# Designing a minibinder against the PX domain of HCLS1-binding protein 3

The target is the PX domain of human HCLS1-binding protein 3.

Target sequence: GLDLTVPQHQEVRGKMMSGHVEYQILVVTRLAAFKSAKHRPEDVVQFLVSKKYSEIEEFYQKLSSRYAAASLPPLPRKVLFVGESDIRERRAVFNEILRCVSKDAELAGSPELLEFLGTRSPGA

Starting binder, the first parent sequence: GDEDFILEHFDEDADDAEEQARDFIEELRRENTSDELRENIRRVQAGKRVYMRDNPGDRRARRLYNFMIRELKKALEEVAAEERRAQ

Modelled complex:
């Protein structure tokens, strides 16, 4: 199937303290939705998707509103200034959320997940 | 020493930067404890010290930092009072 983890992140900074953190989601899958004409059905594809906290929050809220979200851990609390410990906590929770999503057959096949993982337009 | 924090959800160069900061701080007030707000204040103060050391003539930045500190302190006072009443 589908394996989702958050192995790394990047900090994107402005001139003062402004910026954001991009969380790198590693996708490892045999699912046809992620394959092109170049791939065989048995091929495993692996790629990274970059997401900000707000994009992960939007995804989480979509899943919560449409599916039984009681099985998902809560999002980390928002903070105005994000430090190293906040990033570490966020990555741990995001890892757990994505693990739960990948193990739930309904969520793992959901159009919300496919859109989130950047199959870009339908057909990318 | 100098801590390396990121101010999320905020465009410091926007014409409405103070409005954006006020809106985000109001969200923090609703979702954070007084201890968490104290930490946010410490982080803004540290950021101001570092930035203004290197950019002493940037009056706009000084005003924005001072605005954020004032708004966070107001939020802290409100949240701390709410916590005392809930105990």
């Amino acid at each position: 199937g589908l394996d989702l983890t958050v192995p790394q992140h990047q900090e994107v900074r402005g001139k003062m303290m402004s910026g954001h953190v991009e969380y790198q989601i590693l996708v490892v899958t045999r699912l046809a939705a992620f394959k092109s004409a170049k791939h065989r059905p048995e091929d495993v594809v692996q790629f990274l998707v970059s997401k900000k906290y707000s994009e992960i929050e939007e995804f989480y809220q979509k899943l919560s509103s449409r599916y039984a979200a009681a099985s998902l851990p809560p999002l980390p609390r928002k903070v105005l200034f994000v430090g190293e410990s906040d990033i570490r906590e966020r990555r741990a929770v995001f890892n757990e959320i994505l693990r739960c999503v990948s193990k739930d057959a309904e969520l793992a096949g959901s159009p919300e997940l496919l859109e989130f993982l950047g199959t870009r337009s339908p057909g990318a | 020493g100098d801590e390396d924090f990121i101010l999320e959800h905020f465009d410091e160069d926007a014409d409405d930067a103070e409005e954006q900061a006020r809106d985000f701080i109001e969200e923090l007030r609703r979702e954070n404890t007084s201890d968490e707000l104290r930490e946010n204040i410490r982080r803004v103060q540290a950021g101001k010290r570092v930035y203004m050391r290197d950019n002493p003539g940037d009056r706009r930045a000084r005003r924005l930092y001072n605005f954020m500190i004032r708004e966070l302190k107001k939020a802290l006072e409100e949240v701390a009072a709410e916590e005392r009443r809930a105990q």

Every statement about binding here comes from a predicted interface, so structures and outcomes alike are computed, not measured.

## Mutant 1

Q: What do L7H, E12W and Y65V do to the binder?

A: The modelled interaction gets weaker. In the binder's opening loop, H7 keeps the backbone hydrogen bonds to target M17 and G19 but loses leucine's packing against L80. W12 gives up hydrogen bonds to target K15 and S18, and V65 in helix 3 no longer reaches target M17. Any of these losses may matter. The parent sequence stays.

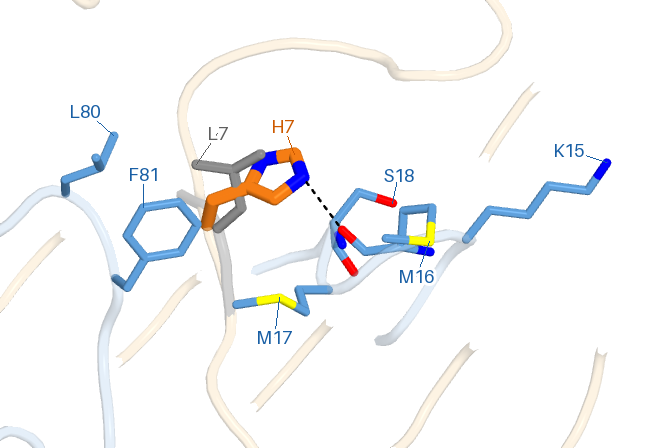
L7H near target M17, S18, L80 and F81, with the old side chain gray, the new one orange and target residues blue. Here and below, any dashes link polar atoms that lie close in one sampled model; the description keeps to bonds found in a majority of the models.

## Mutant 2

Q: How does the binder fare with D13E, I25L and R43Y?

A: Computed binding goes down. In the parent sequence, loop residue D13 has no stable contact, I25 in helix 1 touches target L80, and R43 in helix 2 pairs with target D86. Tyrosine cannot form that salt bridge, but the mutant cannot be placed reliably on the target, so the cause is uncertain. None is kept.

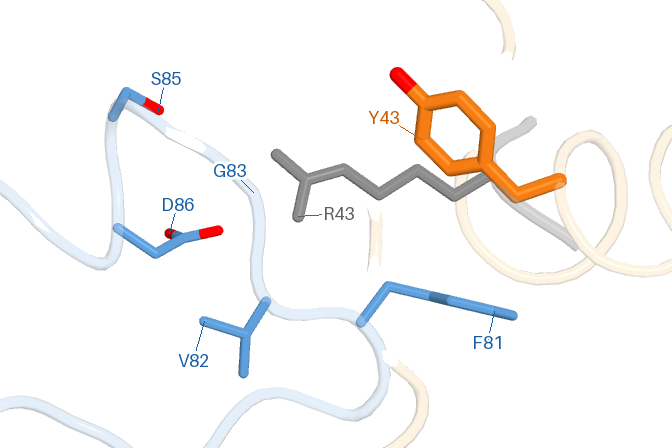
R43Y beside target F81, S85 and D86.

## Mutant 3

Q: What follows from I6S, N32Q, R43Q and V44I?

A: The set is predicted to be neutral. Loop residue S6 trades packing against target E11 and R13 for hydrogen bonds to the G19 and H20 backbone. Q43 loses the salt bridge to target D86, I44 adds contact with target M17, and Q32 remains peripheral. Gains may offset losses, and the parent sequence is unchanged.

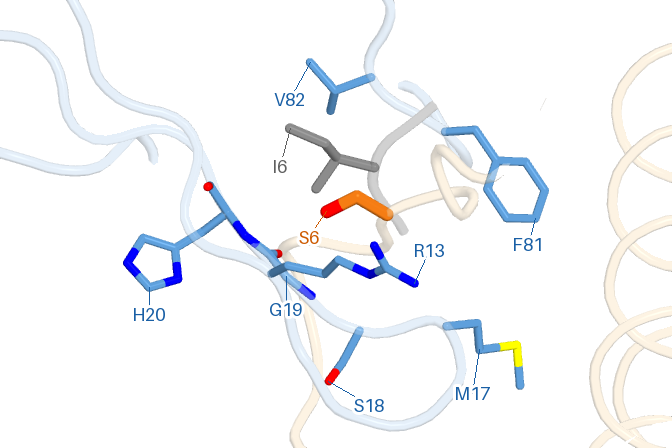
I6S among target R13, G19, H20 and V82.

## Mutant 4

Q: What is the effect of D4G, N40A and Y65F?

A: Computed binding holds about level. G4 makes a backbone hydrogen bond to target R13, while A40 in helix 2 sheds only marginal contacts. F65 lies against target M16 and M17 as tyrosine does, suggesting the hydroxyl matters little in this background. These substitutions are dropped.

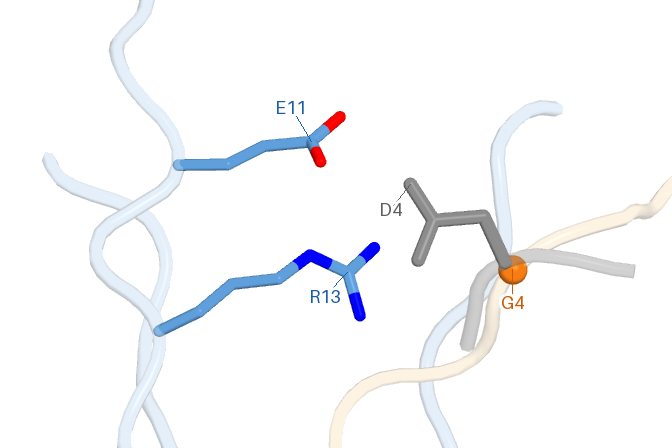
D4G next to target E11 and R13.

## Mutant 5

Q: What happens with D4Y and E31G?

A: The modelled interaction is essentially unchanged. Where D4 only grazes the target, Y4 hydrogen-bonds to target E11 and rests against E11, R13 and E84. Binder position 31, in helix 1, is marginal either way. The contacts do not explain why the added packing brings no gain. Neither substitution is retained.

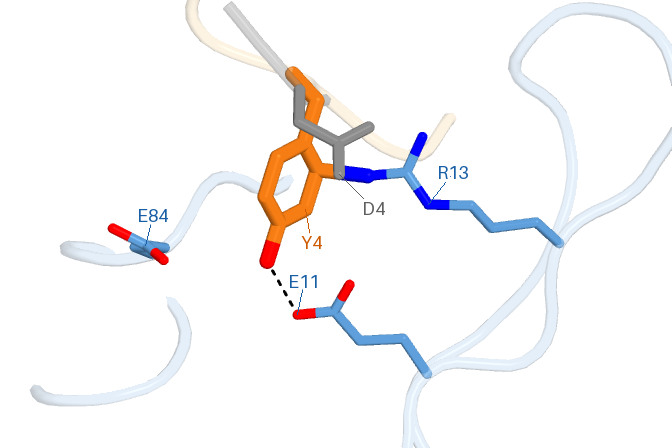
D4Y with target E11, R13 and E84.

## Mutant 6

Q: How do E36Q, R43K and Y65F compare with the parent sequence?

A: Predicted binding is about the same. Q36 in helix 2 still touches target R77, without the salt bridge. K43 preserves the charge pairing with target D86, and F65 preserves the packing against target M16 and M17. These conservative substitutions are not carried forward.

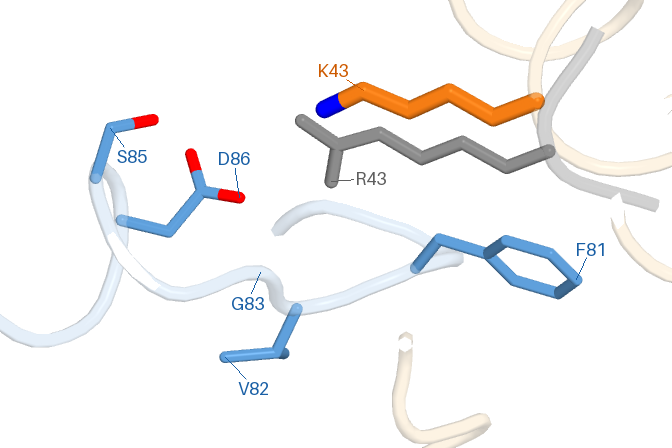
R43K near target F81 and D86.

## Mutant 7

Q: What comes of A61I and L72W in helix 3?

A: The pair is predicted to be neutral. I61 reaches target K15 as well as M16, and W72 meets target F81, whereas leucine only brushes L80. Meanwhile, the binder's opening loop loses hydrogen bonds to the target backbone, which may cancel the extra packing. The parent sequence stands.

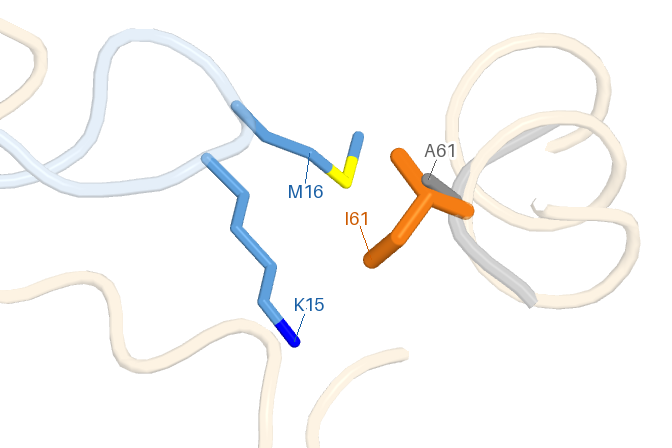
A61I beside target K15 and M16, with the old binder laid onto the new pose.

## Mutant 8

Q: What do I6Y, E8A, L28Y and N32W do together?

A: They are predicted to be deleterious, though with some doubt. Y6 spreads across target S18 to V21, Y28 exchanges target V79 for K78, and W32 settles against target V79 and L80. However, A8 loses the salt bridge to target R90 and the packing against H20 and V82, perhaps more than the aromatic rings repay. The set is discarded.

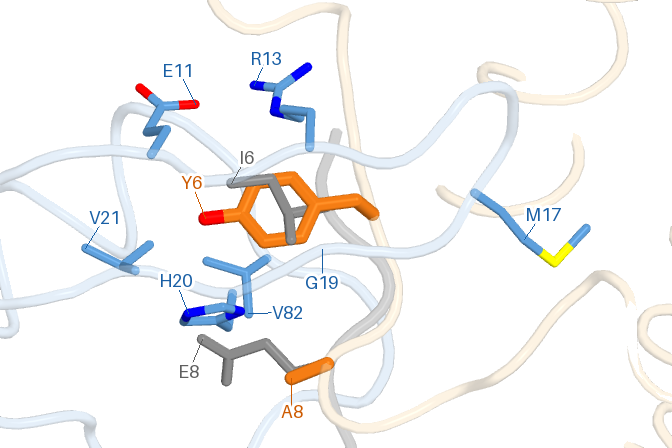
I6Y and E8A among target R13, G19, H20, V21 and V82.

## Mutant 9

Q: How does the binder respond to E36Q and G47A in helix 2?

A: Computed binding goes up. Q36 replaces the salt bridge to target R77 with a hydrogen bond. A47, like glycine, only skims target M17, so direct contacts explain little. Alanine may steady the helix, and E36Q also appears in neutral mutant 6, but neither substitution is tested alone. This mutant becomes the parent sequence.

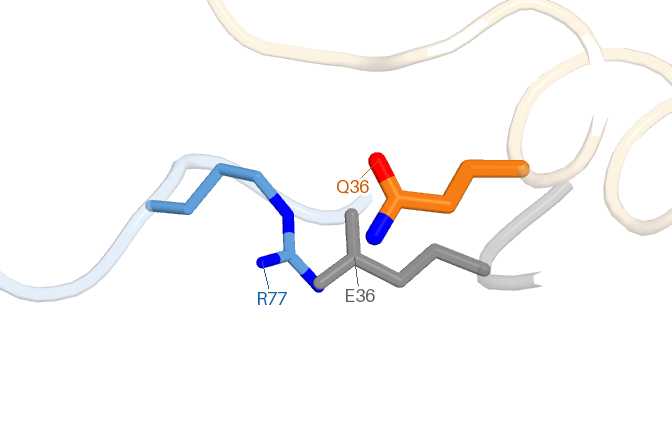
E36Q facing target R77.

## Mutant 10

Q: What results from F5L, E12P, D13E and R43K?

A: The modelled interaction gets much stronger. L5 keeps its backbone hydrogen bond to target R13 and its contact with F81, releasing V82 and G83. P12 gives up glutamate's hydrogen bonds and nestles against target M16 and S18, possibly stiffening the loop. E13 touches target K15 without aspartate's salt bridge, while K43 pairs with target D86, which R43 does not do in the parent sequence. The credit cannot be divided, and all four are carried forward.

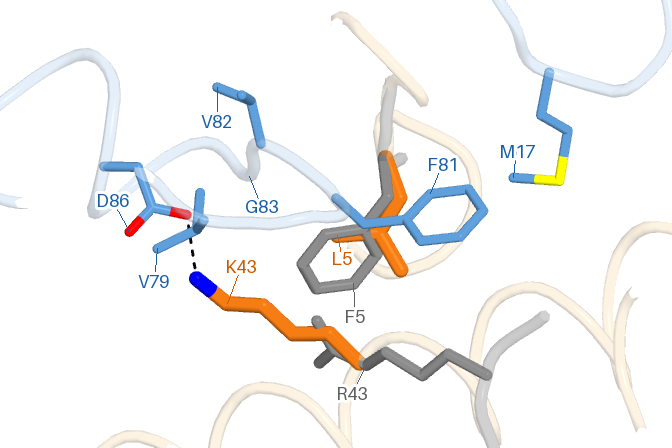
F5L and R43K around target F81, V82, G83 and D86.

## Mutant 11

Q: What is the effect of G1S, H9Q and V44A?

A: Computed binding rises slightly. Binder position 1 remains barely in reach of target E84, loop residue Q9 loosens histidine's contact with target K78, and A44 keeps target F81 but lets go of L80. Binder L72 now meets that leucine, so modest repacking may contribute, though the contacts offer no clear explanation. All three join the parent sequence.

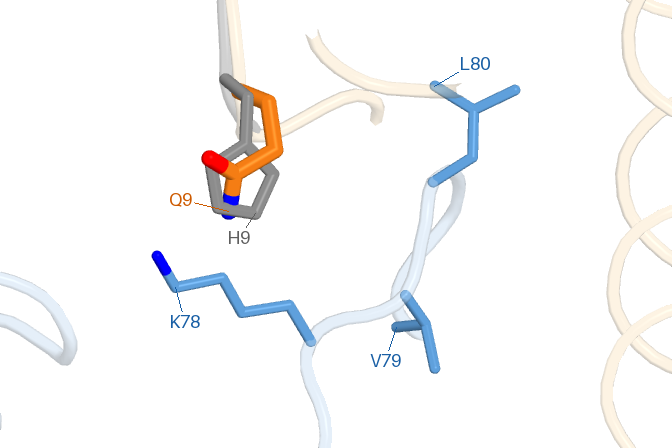
H9Q near target K78, V79 and L80.

## Mutant 12

Q: What happens with P12A, Q36E and M68Q?

A: The modelled interaction gets much weaker. A12 loses proline's contacts with target M16 and S18, although E36 regains the salt bridge to target R77. Q68 in helix 3 still touches target L80 and F81, but puts a polar amide against these hydrophobic side chains. The binder shifts, and its D4 and L5 lose their backbone hydrogen bonds to target R13. A looser loop and the misplaced amide are both plausible causes. The parent sequence is retained.

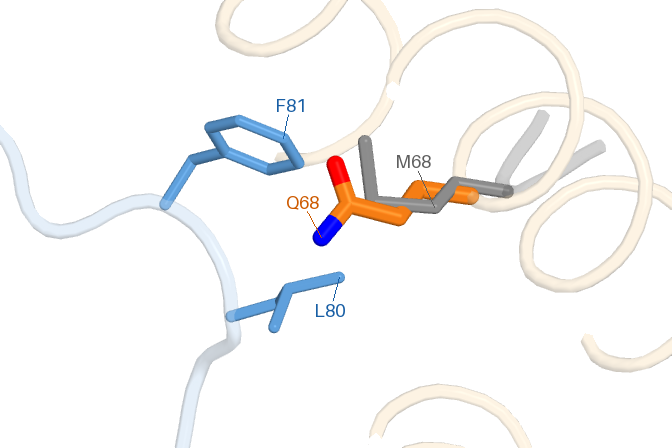
M68Q against target L80 and F81.

## Mutant 13

Q: How do L5F and L7Q in the opening loop fare?

A: This pair is predicted to be deleterious. F5 regains contact with target V82 and G83. Q7 keeps its backbone hydrogen bonds but loses target L80, just as H7 does in mutant 1. The recurrence suggests that position 7 needs a hydrophobic side chain, though neither mutant isolates it. Both substitutions are set aside.

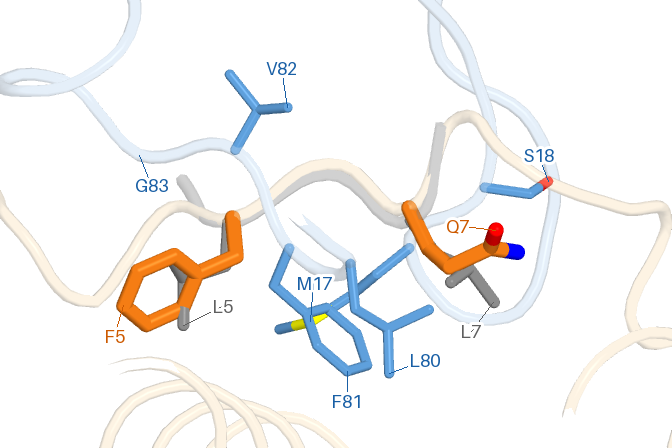
L7Q and L5F near target M17, L80, F81 and V82.

## Mutant 14

Q: What follows from E8I, N40W and A47L?

A: Computed binding drops sharply. I8 loses the salt bridge to target R90 and the contacts with H20, V21 and V82, echoing mutant 8. W40 replaces a hydrogen bond to the target L80 backbone with packing across V79 to F81, and L47 keeps target M17 but loses F81. The binder moves, breaking its backbone hydrogen bonds to target R13. The lost charge, the added bulk in helix 2, or both may be responsible. None is adopted.

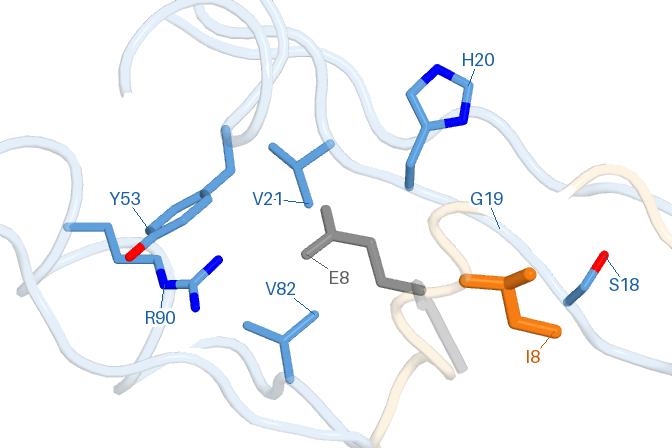
E8I among target H20, V21, V82 and R90.

## The best design

Mutant 11 ranks highest, with far stronger predicted binding than the start. It carries G1S, F5L, H9Q, E12P, D13E, E36Q, R43K, V44A and G47A.

Final sequence: SDEDLILEQFDPEADDAEEQARDFIEELRRENTSDQLRENIRKAQAAKRVYMRDNPGDRRARRLYNFMIRELKKALEEVAAEERRAQ

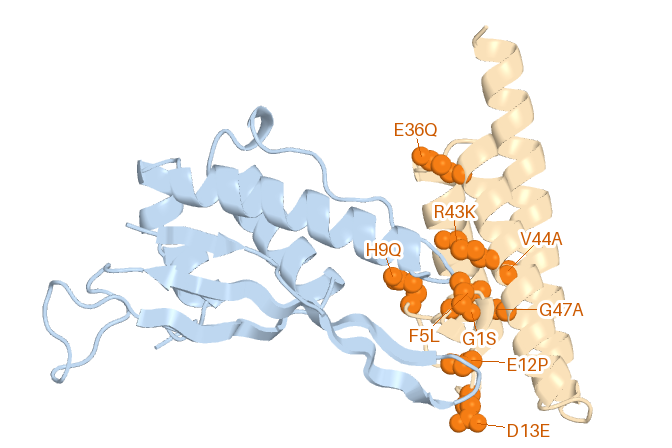
The whole final complex, with the target pale blue, the binder pale orange and side chains that differ from the start as orange spheres.

## What this target wants from a binder

The predictions favor an opening loop whose backbone, at positions 4 to 7, hydrogen-bonds to target R13, M17, G19 and V82. Side-chain preferences are inferences, because the substitutions come in groups. They point to leucine at 7 against target L80 and F81, glutamate at 8 opposite target R90, and proline at 12 against target M16 and S18.

The favored helices cover target M16, M17, L80 and F81 with largely hydrophobic side chains: binder F24, Y51, Y65, M68 and L72, plus small alanines at 44 and 47. Polar partners line the edge, with binder E27, Q36 and K43 meeting target K78, R77 and D86, respectively.

The predictions argue against polar residues at binder positions 7 and 68, removing the charge at 8, alanine or tryptophan at 12, and added bulk at 40 and 47 or tyrosine at 43. Larger side chains at 4, 61 and 72 add contacts without raising computed binding.